# Reading an Antibody Interface on a Small DUF4258 Protein

## The target and its site

The target is a DUF4258 domain-containing protein from the TACK group of archaea; the sequence below may be one domain of it. The binder is an antibody Fv, a heavy and a light variable domain. Every interface and every ranking here comes from a structure prediction model, and none has been tested in a laboratory.

Target sequence: MIIFTIHALERIKSRRISKDDVISCIENPDRTLKLNGMLRTVKREDNKVLVVICRKSNSDVIVITAYRSTKKRKYL

Starting design, heavy then light chain: VH: EVQLQQSGPELVKPGASVKMSCKASGYTFKVYAIHWNKQSHGKSLEWIGYIYPRNGKTGYNHKFKGKATLTVDKSSSTAYMDVRTLTSEDSAVYYCGRTGFLSPSYWGQGTTLTVSS VL: DVLMTQTPLSLPVSLGDQASISCRSSQTLLKGDGIIFVEWYLQKPGQSPKLLIYKFGFQESGVPDRFSGSGSGTDFTLKISRVEAEDLGVYYCFQRTQSPRTFGGGTKLEIK

Structure prediction before any mutation:
């Protein structure tokens, strides 16, 4: 199950990132990177990438943060 | 609960085409890929390809390019597979499945295709 | 394409036995992110395959604890600590690290 904390929900709302965008990035990523017990997933969008930082906890995926970036080469 | 309901068995003649369906329920259809797999009688499974309903993007096993075509109807939460130019080697059970990078895969019950003269 | 080779092809057992099924990939499935996507399925006659272990390193409950998956790089093992009648059928390993995604040839778990 993908779980959004209250803080994660407020951040993605303010950044105009939908829950569906985040789920799409987690479940159908273009690139992944494992980071000290966390997972970074990246999905290409038009002129940007969507980046999600999450953590696997038992059967759940906990969303830490999500943001967009123009630095495609850094993430892809 | 996640469910994938596939269309019923098909008996068709060589040279024809068939279009089978996979109706999804119990989850947000557009944000998970739908995969298709083929299983010939008494044999292992072969991955055919996927379709991502959100944008219609597909990816195919090279063995099935030009043979299978994957589509979706987001309004009915239904995925389709069209198999063309049928031969007896296309006789198999075909499975649709919902998969995600971190989520478990869920499978439909299968559609049996029999290609016979 | 990645070839997944399962051994044995047939595994006769008595109920209560320990069973071990091997799957070997033709090339390493370990990527730089340390995530290996090998799944194990059980297929009973007339049924669709059922997921047992949906990825190495992120094992999910919902399968009896007598099933366990292990492996590295190219060698993957499914173990059943005490075989029950409901465990009989054909087991498939499946890799989805590389395209095209590929299945093993299957291992039939059957009564002696």
């Amino acid at each position: 199950m993908i779980i959004f904390t209250i803080h994660a929900l407020e951040r993605i709302k303010s950044r105009r990132i939908s829950k569906d965008d985040v789920i799409s990035c987690i479940e159908n990523p273009d690139r992944t990177l494992k980071l000290n017990g966390m997972l970074r997933t990246v999905k290409r969008e038009d002129n940007k990438v969507l980046v999600v930082i999450c953590r696997k906890s038992n059967s759940d995926v906990i969303v830490i943060t999500a943001y967009r970036s123009t630095k495609k080469r850094k993430y892809l | 609960e996640v469910q994938l309901q596939q269309s019923g068995p098909e008996l068709v003649k060589p040279g024809a085409s068939v279009k089978m369906s996979c109706k999804a329920s119990g989850y947000t259809f557009k944000v998970y890929a739908i995969h298709w797999n083929k299983q010939s009688h008494g044999k292992s499974l072969e991955w055919i390809g996927y379709i991502y309903p959100r944008n219609g993007k597909t990816g195919y096993n090279h063995k099935f390019k030009g043979k299978a075509t994957l589509t979706v109807d987001k309004s009915s939460s239904t995925a389709y597979m069209d198999v063309r130019t049928l031969t007896s080697e296309d006789s198999a059970v075909y499975y649709c499945g919902r998969t995600g990078f971190l989520s478990p895969s869920y499978w439909g019950q299968g559609t049996t295709l029999t290609v016979s003269s | 394409d990645v070839l997944m080779t399962q051994t044995p092809l047939s595994l006769p057992v008595s109920l209560g036995d320990q069973a071990s099924i091997s799957c070997r990939s033709s090339q390493t499935l370990l990527k730089g992110d340390g995530i290996i996507f090998v799944e194990w399925y059980l297929q009973k006659p007339g049924q669709s395959p059922k997921l047992l272990i949906y990825k190495f390193g992120f094992q999910e409950s919902g399968v009896p604890d007598r099933f366990s998956g292990s492996g590295s790089g190219t060698d993957f093992t499914l173990k059943i600590s005490r075989v029950e009648a409901e465990d009989l059928g054909v087991y498939y390993c499946f890799q989805r690290t590389q395209s095209p995604r590929t299945f093993g040839g299957g291992t039939k778990l059957e009564i002696k």

Residues are numbered sequentially along each chain. The site on the target combines a helix (D20, D21, I23, S24, I26, E27), the loop after it (N28, P29) and nearby strands (T32, L33, L39, K56, V61). It therefore offers acidic side chains, a greasy patch and some exposed basic residues.

In the starting model, the first two heavy loops, CDR-H1 and CDR-H2, lie along the helix. CDR-H3 reaches the end of the helix and the greasy patch, while the light chain covers the strands around T32 and K56. This design is the first "best design so far", and each step below is compared with whichever design holds that place.

## The second and third heavy loops

What happens if heavy Y to I at position 52 and heavy F to W at position 101 are combined with light G to P at position 34? In CDR-H2, Y52 hydrogen-bonds to the target's S24 and touches N28. In CDR-H3, F101 pairs backbone to backbone with E27 and lies against E27, P29, T32 and L39. Light G34, in CDR-L1, only grazes K34.

The combination ranks worse, so the starting design stays. The model no longer places the binder with confidence, leaving no new contacts to interpret. One plausible factor is that isoleucine cannot replace tyrosine's hydrogen bond to S24, but the three mutations are not separated.

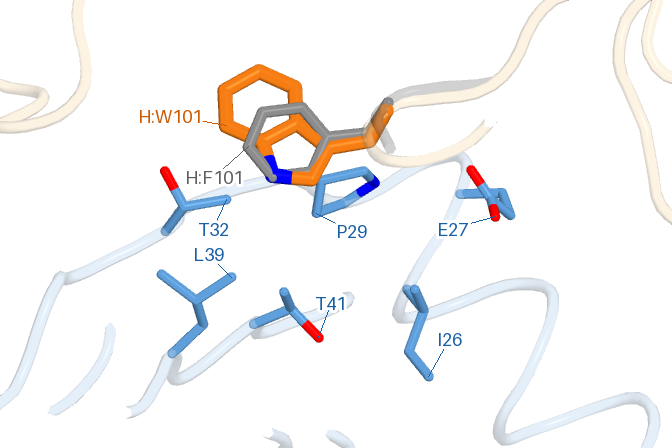
Heavy F to W at position 101, with the old side chain in gray, the new one in orange and target residues including E27, P29, T32 and L39 in blue. Here and below, any dashes link polar atoms that lie close in one sampled model; the description keeps to bonds found in a majority of the models.

Does the same region accept heavy Y to K at position 52 and heavy F to M at position 101, together with light E to R at position 60? The two heavy residues have the contacts just described. Light E60, in CDR-L2, has no lasting contact with the target.

This ranks far worse, and the starting design is kept. Again the predicted placement is unreliable. Lysine lacks tyrosine's aromatic ring, which may matter beside S24 and N28, though the size of the drop cannot be assigned to any one mutation.

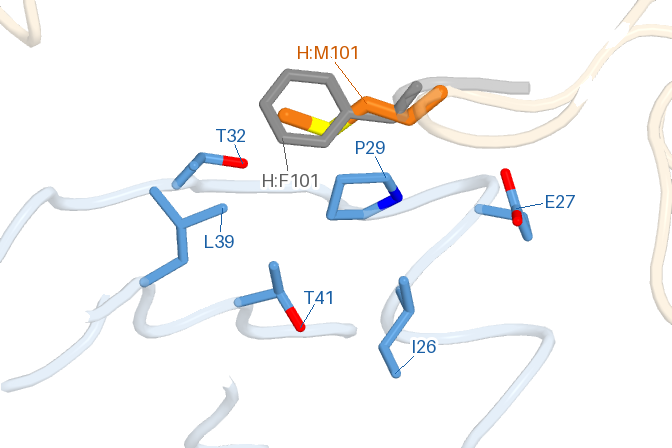
Heavy F to M at position 101, near the target's E27, P29, T32 and L39.

What if the changes are heavy Y to N at position 52, heavy L to F at position 102, light I to P at position 35 and light F to N at position 58? Heavy L102, in CDR-H3, sits against I26, L39 and V61, and its backbone hydrogen-bonds to E27. Light I35 lightly meets K34 and L39, while light F58 lies on K56.

The set ranks worse and is not carried forward. With no dependable pose, the contacts cannot say why. Asparagine at light 58 does give up a large aromatic surface next to K56, which is a possible cost. The result says little about phenylalanine at heavy 102, because three other mutations came with it.

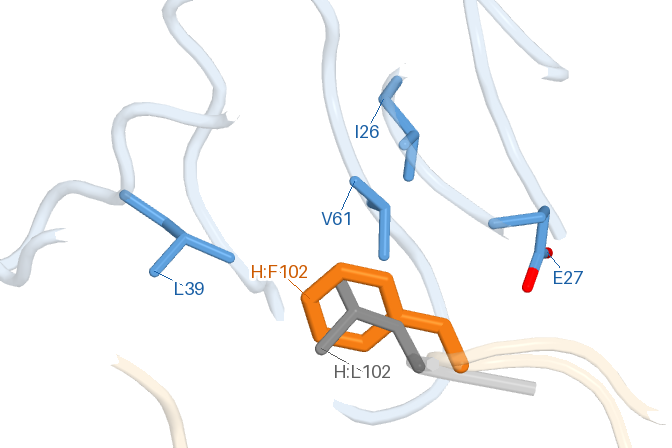
Heavy L to F at position 102, near the target's I26, E27, L39 and V61.

## The first heavy loop and the end of the helix

Can the helix side take heavy V to R at position 31, heavy Y to T at position 52 and heavy S to Y at position 103? V31, in CDR-H1, touches D20 and I23. S103, in CDR-H3, hydrogen-bonds to E27 through both its backbone and its side chain.

The design ranks far worse, and the starting design remains the best so far. The model offers no trustworthy new interface. Tyrosine is much larger than serine, so crowding near E27 is one possibility, but the other two mutations could be equally responsible.

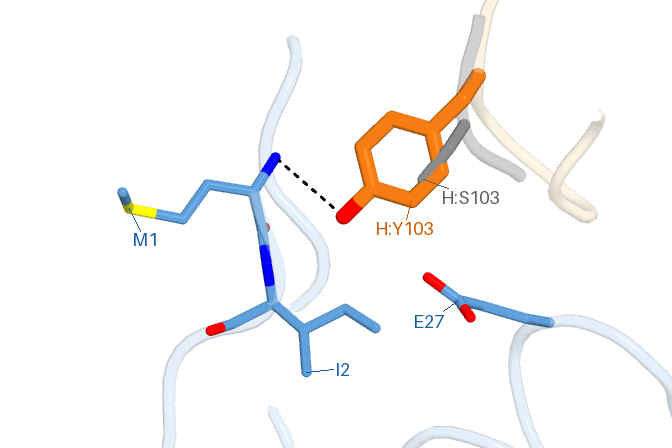
Heavy S to Y at position 103, near the target's I2 and E27.

What do heavy A to N at position 33, heavy F to L at position 101 and heavy L to F at position 102 do together? A33, in CDR-H1, makes no lasting contact. F101 and L102 hold the E27 backbone pairing and the greasy patch described above.

This ranks better and becomes the best design so far, carrying all three mutations. N33 now hydrogen-bonds to K43, touches N28 and makes a backbone hydrogen bond to N28. L101 keeps its backbone pairing with E27 but touches only P29, while F102 reaches I26, L39, K56 and V61. The binder also shifts: heavy Y52 moves from N28 towards S24 and K43, heavy V31 gains a backbone hydrogen bond to S24, and light D33 loses its hydrogen bond to T32. The larger ring at 102 probably suits the greasy patch, but the gain belongs to the group.

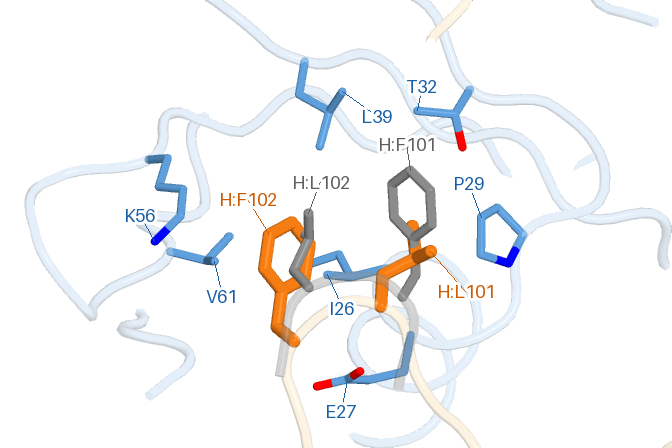
Heavy F to L at position 101 and heavy L to F at position 102, near the target's E27, P29, L39, K56 and V61.

What if heavy N33 returns to A, alongside light G to D at position 34 and light E to Q at position 60? N33 has the contacts with N28 and K43 just gained. Light G34 now grazes T32 and L33, and light E60 still touches nothing consistently.

The result ranks worse, so N33 stays. A33 keeps the backbone hydrogen bond to N28 but loses the hydrogen bond to K43, as expected when a polar side chain becomes a small nonpolar one. Light D34 only grazes K34, light Q60 remains uninvolved, and light I35 loses its contact with K34. Asparagine's polarity looks useful here, though the light-chain mutations blur the test.

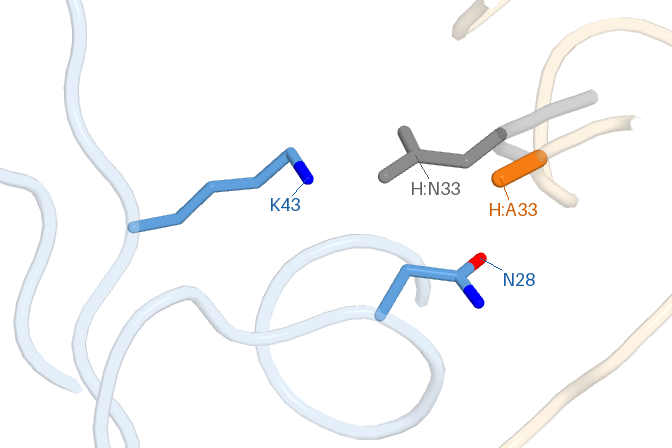
Heavy N to A at position 33, near the target's N28 and K43.

Does one extra carbon matter when heavy V31 changes to I? In the best design so far, V31 touches D20, I23 and S24, and its backbone hydrogen-bonds to S24.

The two designs rank about the same, and V31 is kept. I31 retains the backbone hydrogen bond and the contacts with D20 and I23, but not the side-chain contact with S24. Both residues are branched and greasy, which probably explains why the swap is nearly neutral.

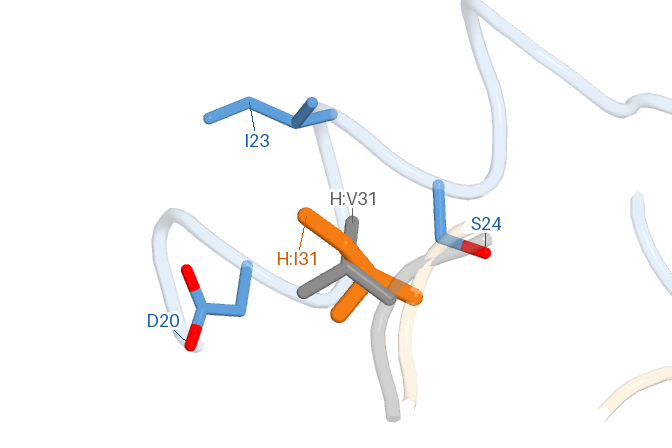
Heavy V to I at position 31, near the target's D20, I23 and S24.

## Around E27 and the acidic face

Would a positive charge beside E27 help, with heavy S to R at position 103 as the only mutation? S103 gives E27 two hydrogen bonds, one from the backbone and one from the side chain.

It ranks worse, and S103 stays. R103 does form a salt bridge with E27 and touches I23, while heavy Y32 and light R96 gain hydrogen bonds to D20 and to the backbone of E27. Against that, R103 loses both of serine's hydrogen bonds, heavy N33 loses its backbone hydrogen bond to N28, and heavy V31 loses contact with I23 and S24. The long side chain may disturb its surroundings more than its charge repays.

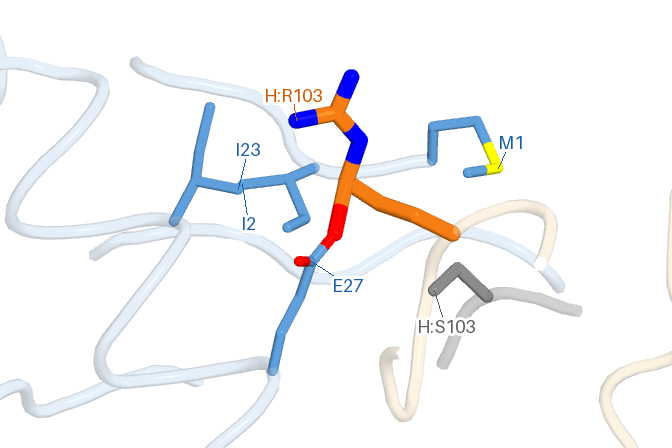
Heavy S to R at position 103, near the target's I2, I23 and E27.

How does the helix side respond to heavy V to L at position 31, heavy Y to S at position 32, heavy R to V at position 54 and heavy S to H at position 103? V31 and S103 keep the roles already described. Y32, in CDR-H1, lies on E27, and R54, in CDR-H2, forms a salt bridge with D21.

The set ranks far worse and is dropped. The predicted pose is too uncertain to yield contacts. Valine cannot provide R54's positive charge opposite D21, which may contribute, but four mutations share the result.

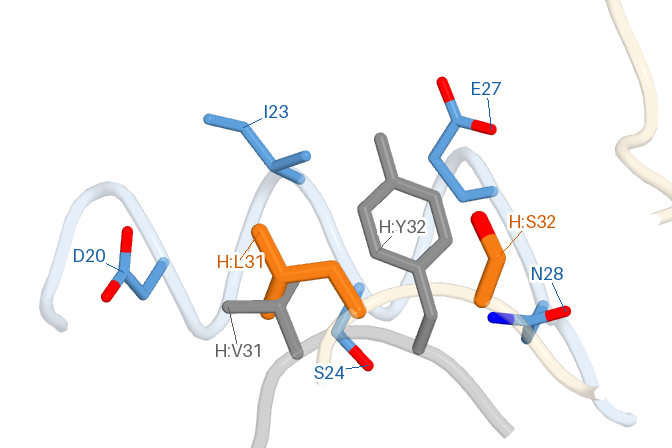
Heavy V to L at position 31 and heavy Y to S at position 32, near the target's D20, I23, S24 and E27.

What does a negative charge in CDR-L1 do, with light G to E at position 34 alone? G34 only skims T32 and L33.

The design ranks about the same, so G34 remains for now. E34 forms a salt bridge with the target's R31 and also touches L33, while light F56 gains contact with L39. The charges match, yet the predicted ranking hardly responds; a surface salt bridge may add little on its own.

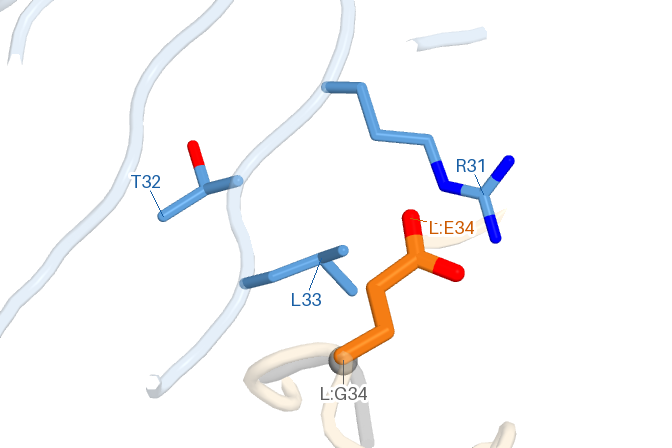
Light G to E at position 34, near the target's R31, T32 and L33.

Is the charge at heavy 54 needed, or will an aromatic ring serve, as in heavy R to F at position 54 alone? R54 bridges to D21.

This ranks worse, and R54 stays. F54 has only a slight contact with D21. Because this is a single mutation, the loss can be assigned to it, and the likely reason is simple: phenylalanine has no charge to pair with an acidic residue.

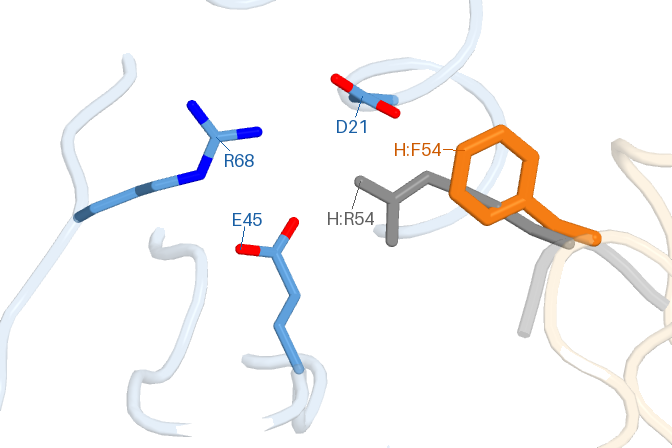
Heavy R to F at position 54, near the target's D21 and E45.

## Across the heavy loops and the light chain

What emerges from heavy V to I at position 31, heavy K to R at position 57, light G to E at position 34 and light F to Q at position 37? V31 and light G34 have the contacts already given. Heavy K57, in CDR-H2, skims R44, and light F37, in CDR-L1, touches T32.

The combination ranks better, and all four mutations enter the best design so far. I31 behaves as it did alone. E34 bridges to R31 and adds a side-chain hydrogen bond to the backbone of T32. R57 lies against R44 despite their like charges, and Q37 loses the contact with T32. Since the mutations at heavy 31 and light 34 were each nearly neutral alone, the gain may come from the other two or from the combination; the contacts do not settle it.

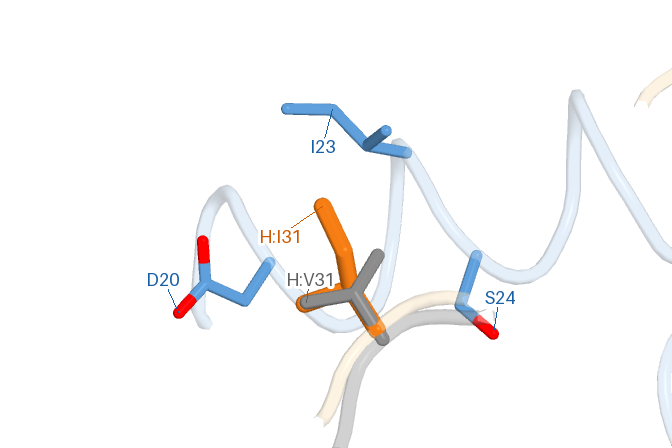
Heavy V to I at position 31, near the target's D20, I23 and S24.

Can CDR-H3 become more polar through heavy G to N at position 100, heavy L to Q at position 101 and heavy S to R at position 103? G100 lightly meets E27 and N28, L101 pairs with the E27 backbone and touches P29, and S103 holds E27.

It ranks worse, and the loop is left as it was. Yet contacts increase: Q101 keeps the backbone pairing and adds hydrogen bonds to T32 and to the backbone of I26, N100 touches E27, and R103 forms a salt bridge with E27. Heavy K30, in CDR-H1, loses its salt bridge with D20. The contacts do not explain the ranking, though burying more polar groups may carry a cost.

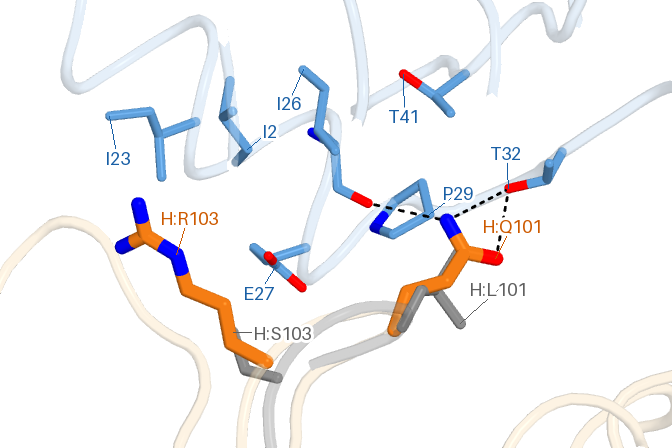
Heavy L to Q at position 101 and heavy S to R at position 103, near the target's I26, E27, P29 and T32.

What follows from heavy Y to N at position 52, heavy T to H at position 99 and heavy S to H at position 103? Y52 hydrogen-bonds to S24 and touches S24 and K43. T99, in CDR-H3, makes a backbone hydrogen bond to N28, and S103 holds E27.

The trio ranks worse and is not kept. N52 merely grazes K43, so the link to S24 is gone, plausibly because asparagine is smaller than tyrosine. H99 and H103 preserve the hydrogen bonds of the residues they replace, and H103 also touches I2. Elsewhere, heavy F102 loses K56, and the salt bridges from heavy K30 to D20 and light E34 to R31 disappear.

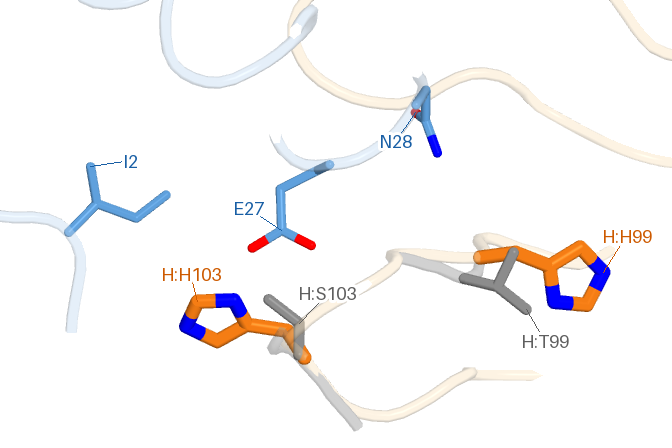
Heavy T to H at position 99 and heavy S to H at position 103, near the target's I2, E27 and N28.

Does a ring fit at heavy 31, when I to F there is joined by heavy Y to N at position 50, heavy T to Y at position 99 and heavy S to N at position 103? I31 touches D20 and I23 and has a backbone hydrogen bond to S24. Y50, in CDR-H2, only brushes D30, while T99 and S103 hold N28 and E27.

The design ranks far worse, leaving the best design so far unchanged. Its placement is not predicted reliably. Phenylalanine may be too bulky beside the helix, but nothing here isolates it.

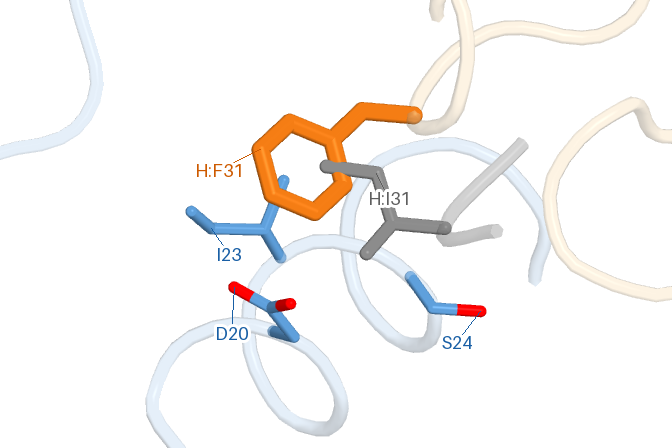
Heavy I to F at position 31, near the target's D20, I23 and S24.

What if heavy R to Y at position 54 meets heavy G to T at position 100 and heavy L to A at position 101? R54 bridges to D21, G100 skims E27 and N28, and L101 combines its backbone pairing to E27 with a contact on P29.

This ranks worse and is set aside. Y54 has no lasting contact, consistent with losing the charge that faces D21. T100 touches E27, and A101 keeps the backbone pairing but exchanges P29 for E27. Heavy K30 also loses its salt bridge with D20, so the cause remains shared.

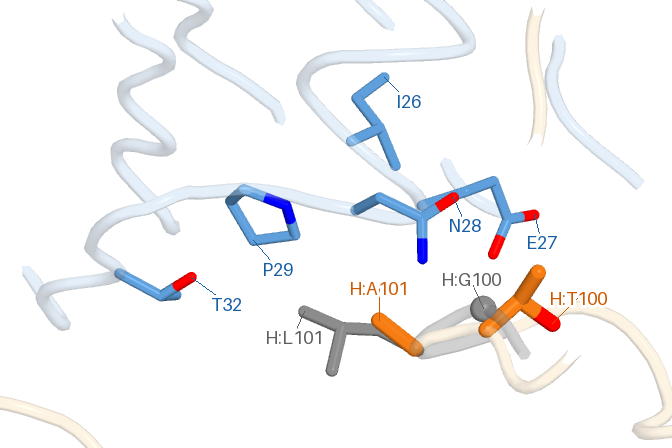
Heavy G to T at position 100 and heavy L to A at position 101, near the target's E27, N28, P29 and T32.

Is the salt bridge at the edge of CDR-H1 worth having, or can heavy K30 become T? K30 pairs with D20, and this is the only mutation.

The design ranks better, and T30 is carried forward. T30 has no lasting contact with the target, so a salt bridge vanishes while the predicted ranking improves. The contacts do not explain this. Lysine's charge may cost more to bring to the surface than it returns.

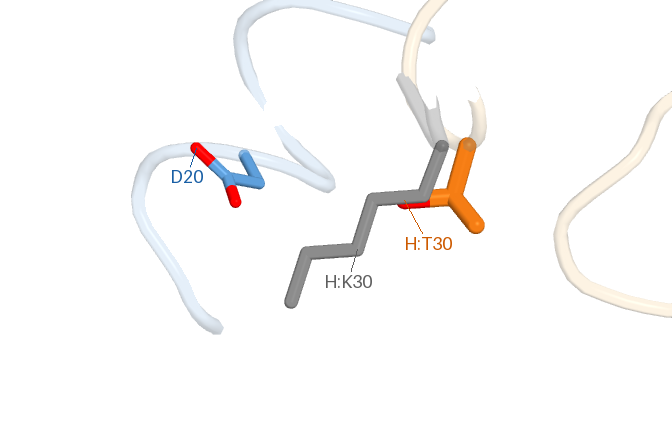
Heavy K to T at position 30, near the target's D20.

This last design is the overall best, and it ranks far better than the starting design. It carries heavy K30T, V31I, A33N, K57R, F101L and L102F, with light G34E and F37Q.

Final design, heavy then light chain: VH: EVQLQQSGPELVKPGASVKMSCKASGYTFTIYNIHWNKQSHGKSLEWIGYIYPRNGRTGYNHKFKGKATLTVDKSSSTAYMDVRTLTSEDSAVYYCGRTGLFSPSYWGQGTTLTVSS VL: DVLMTQTPLSLPVSLGDQASISCRSSQTLLKGDEIIQVEWYLQKPGQSPKLLIYKFGFQESGVPDRFSGSGSGTDFTLKISRVEAEDLGVYYCFQRTQSPRTFGGGTKLEIK

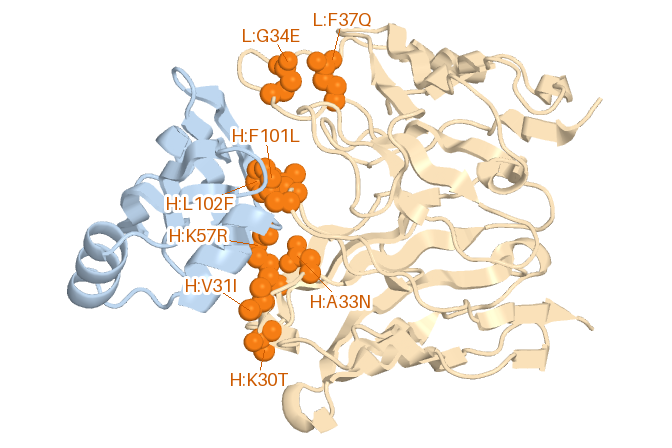
The whole final complex, with the target in pale blue, the binder in pale orange and the side chains that differ from the start as orange spheres.

## What this target wants from a binder

The predictions favor a heavy chain that follows the helix and closes over its end. At heavy 31, a branched greasy residue suits D20 and I23; V and I are nearly equal, while R, L and F appear only in groups that rank worse. At heavy 33, N is favored for its reach to N28 and K43, although no step isolates it. Heavy 52 is best left as Y, beside S24 and K43: every group that replaces it falls, though never with that mutation alone.

Heavy 54 needs a positive charge for D21, and in the final model it also pairs with E45. The single change to F gives the clearest evidence. In CDR-H3, L at 101 and F at 102 belong to a better-ranked group, with the backbone of 101 pairing to E27 and the ring of 102 covering I26, L39, K56 and V61. Heavy 103 favors small, polar S; R alone ranks worse, and every other replacement sits in a losing group.

On the light chain, E34 can pair with R31 but is nearly neutral alone, and F58 is a sensible residue to keep against K56. The separate values of heavy R57 and light Q37 remain open.

What to avoid is bulk at heavy 103, loss of charge at heavy 54, and the assumption that each added salt bridge helps. The results at heavy 30 and 103 both argue against counting contacts: in these predictions, how a side chain fits its surroundings seems to matter more than how many partners it finds.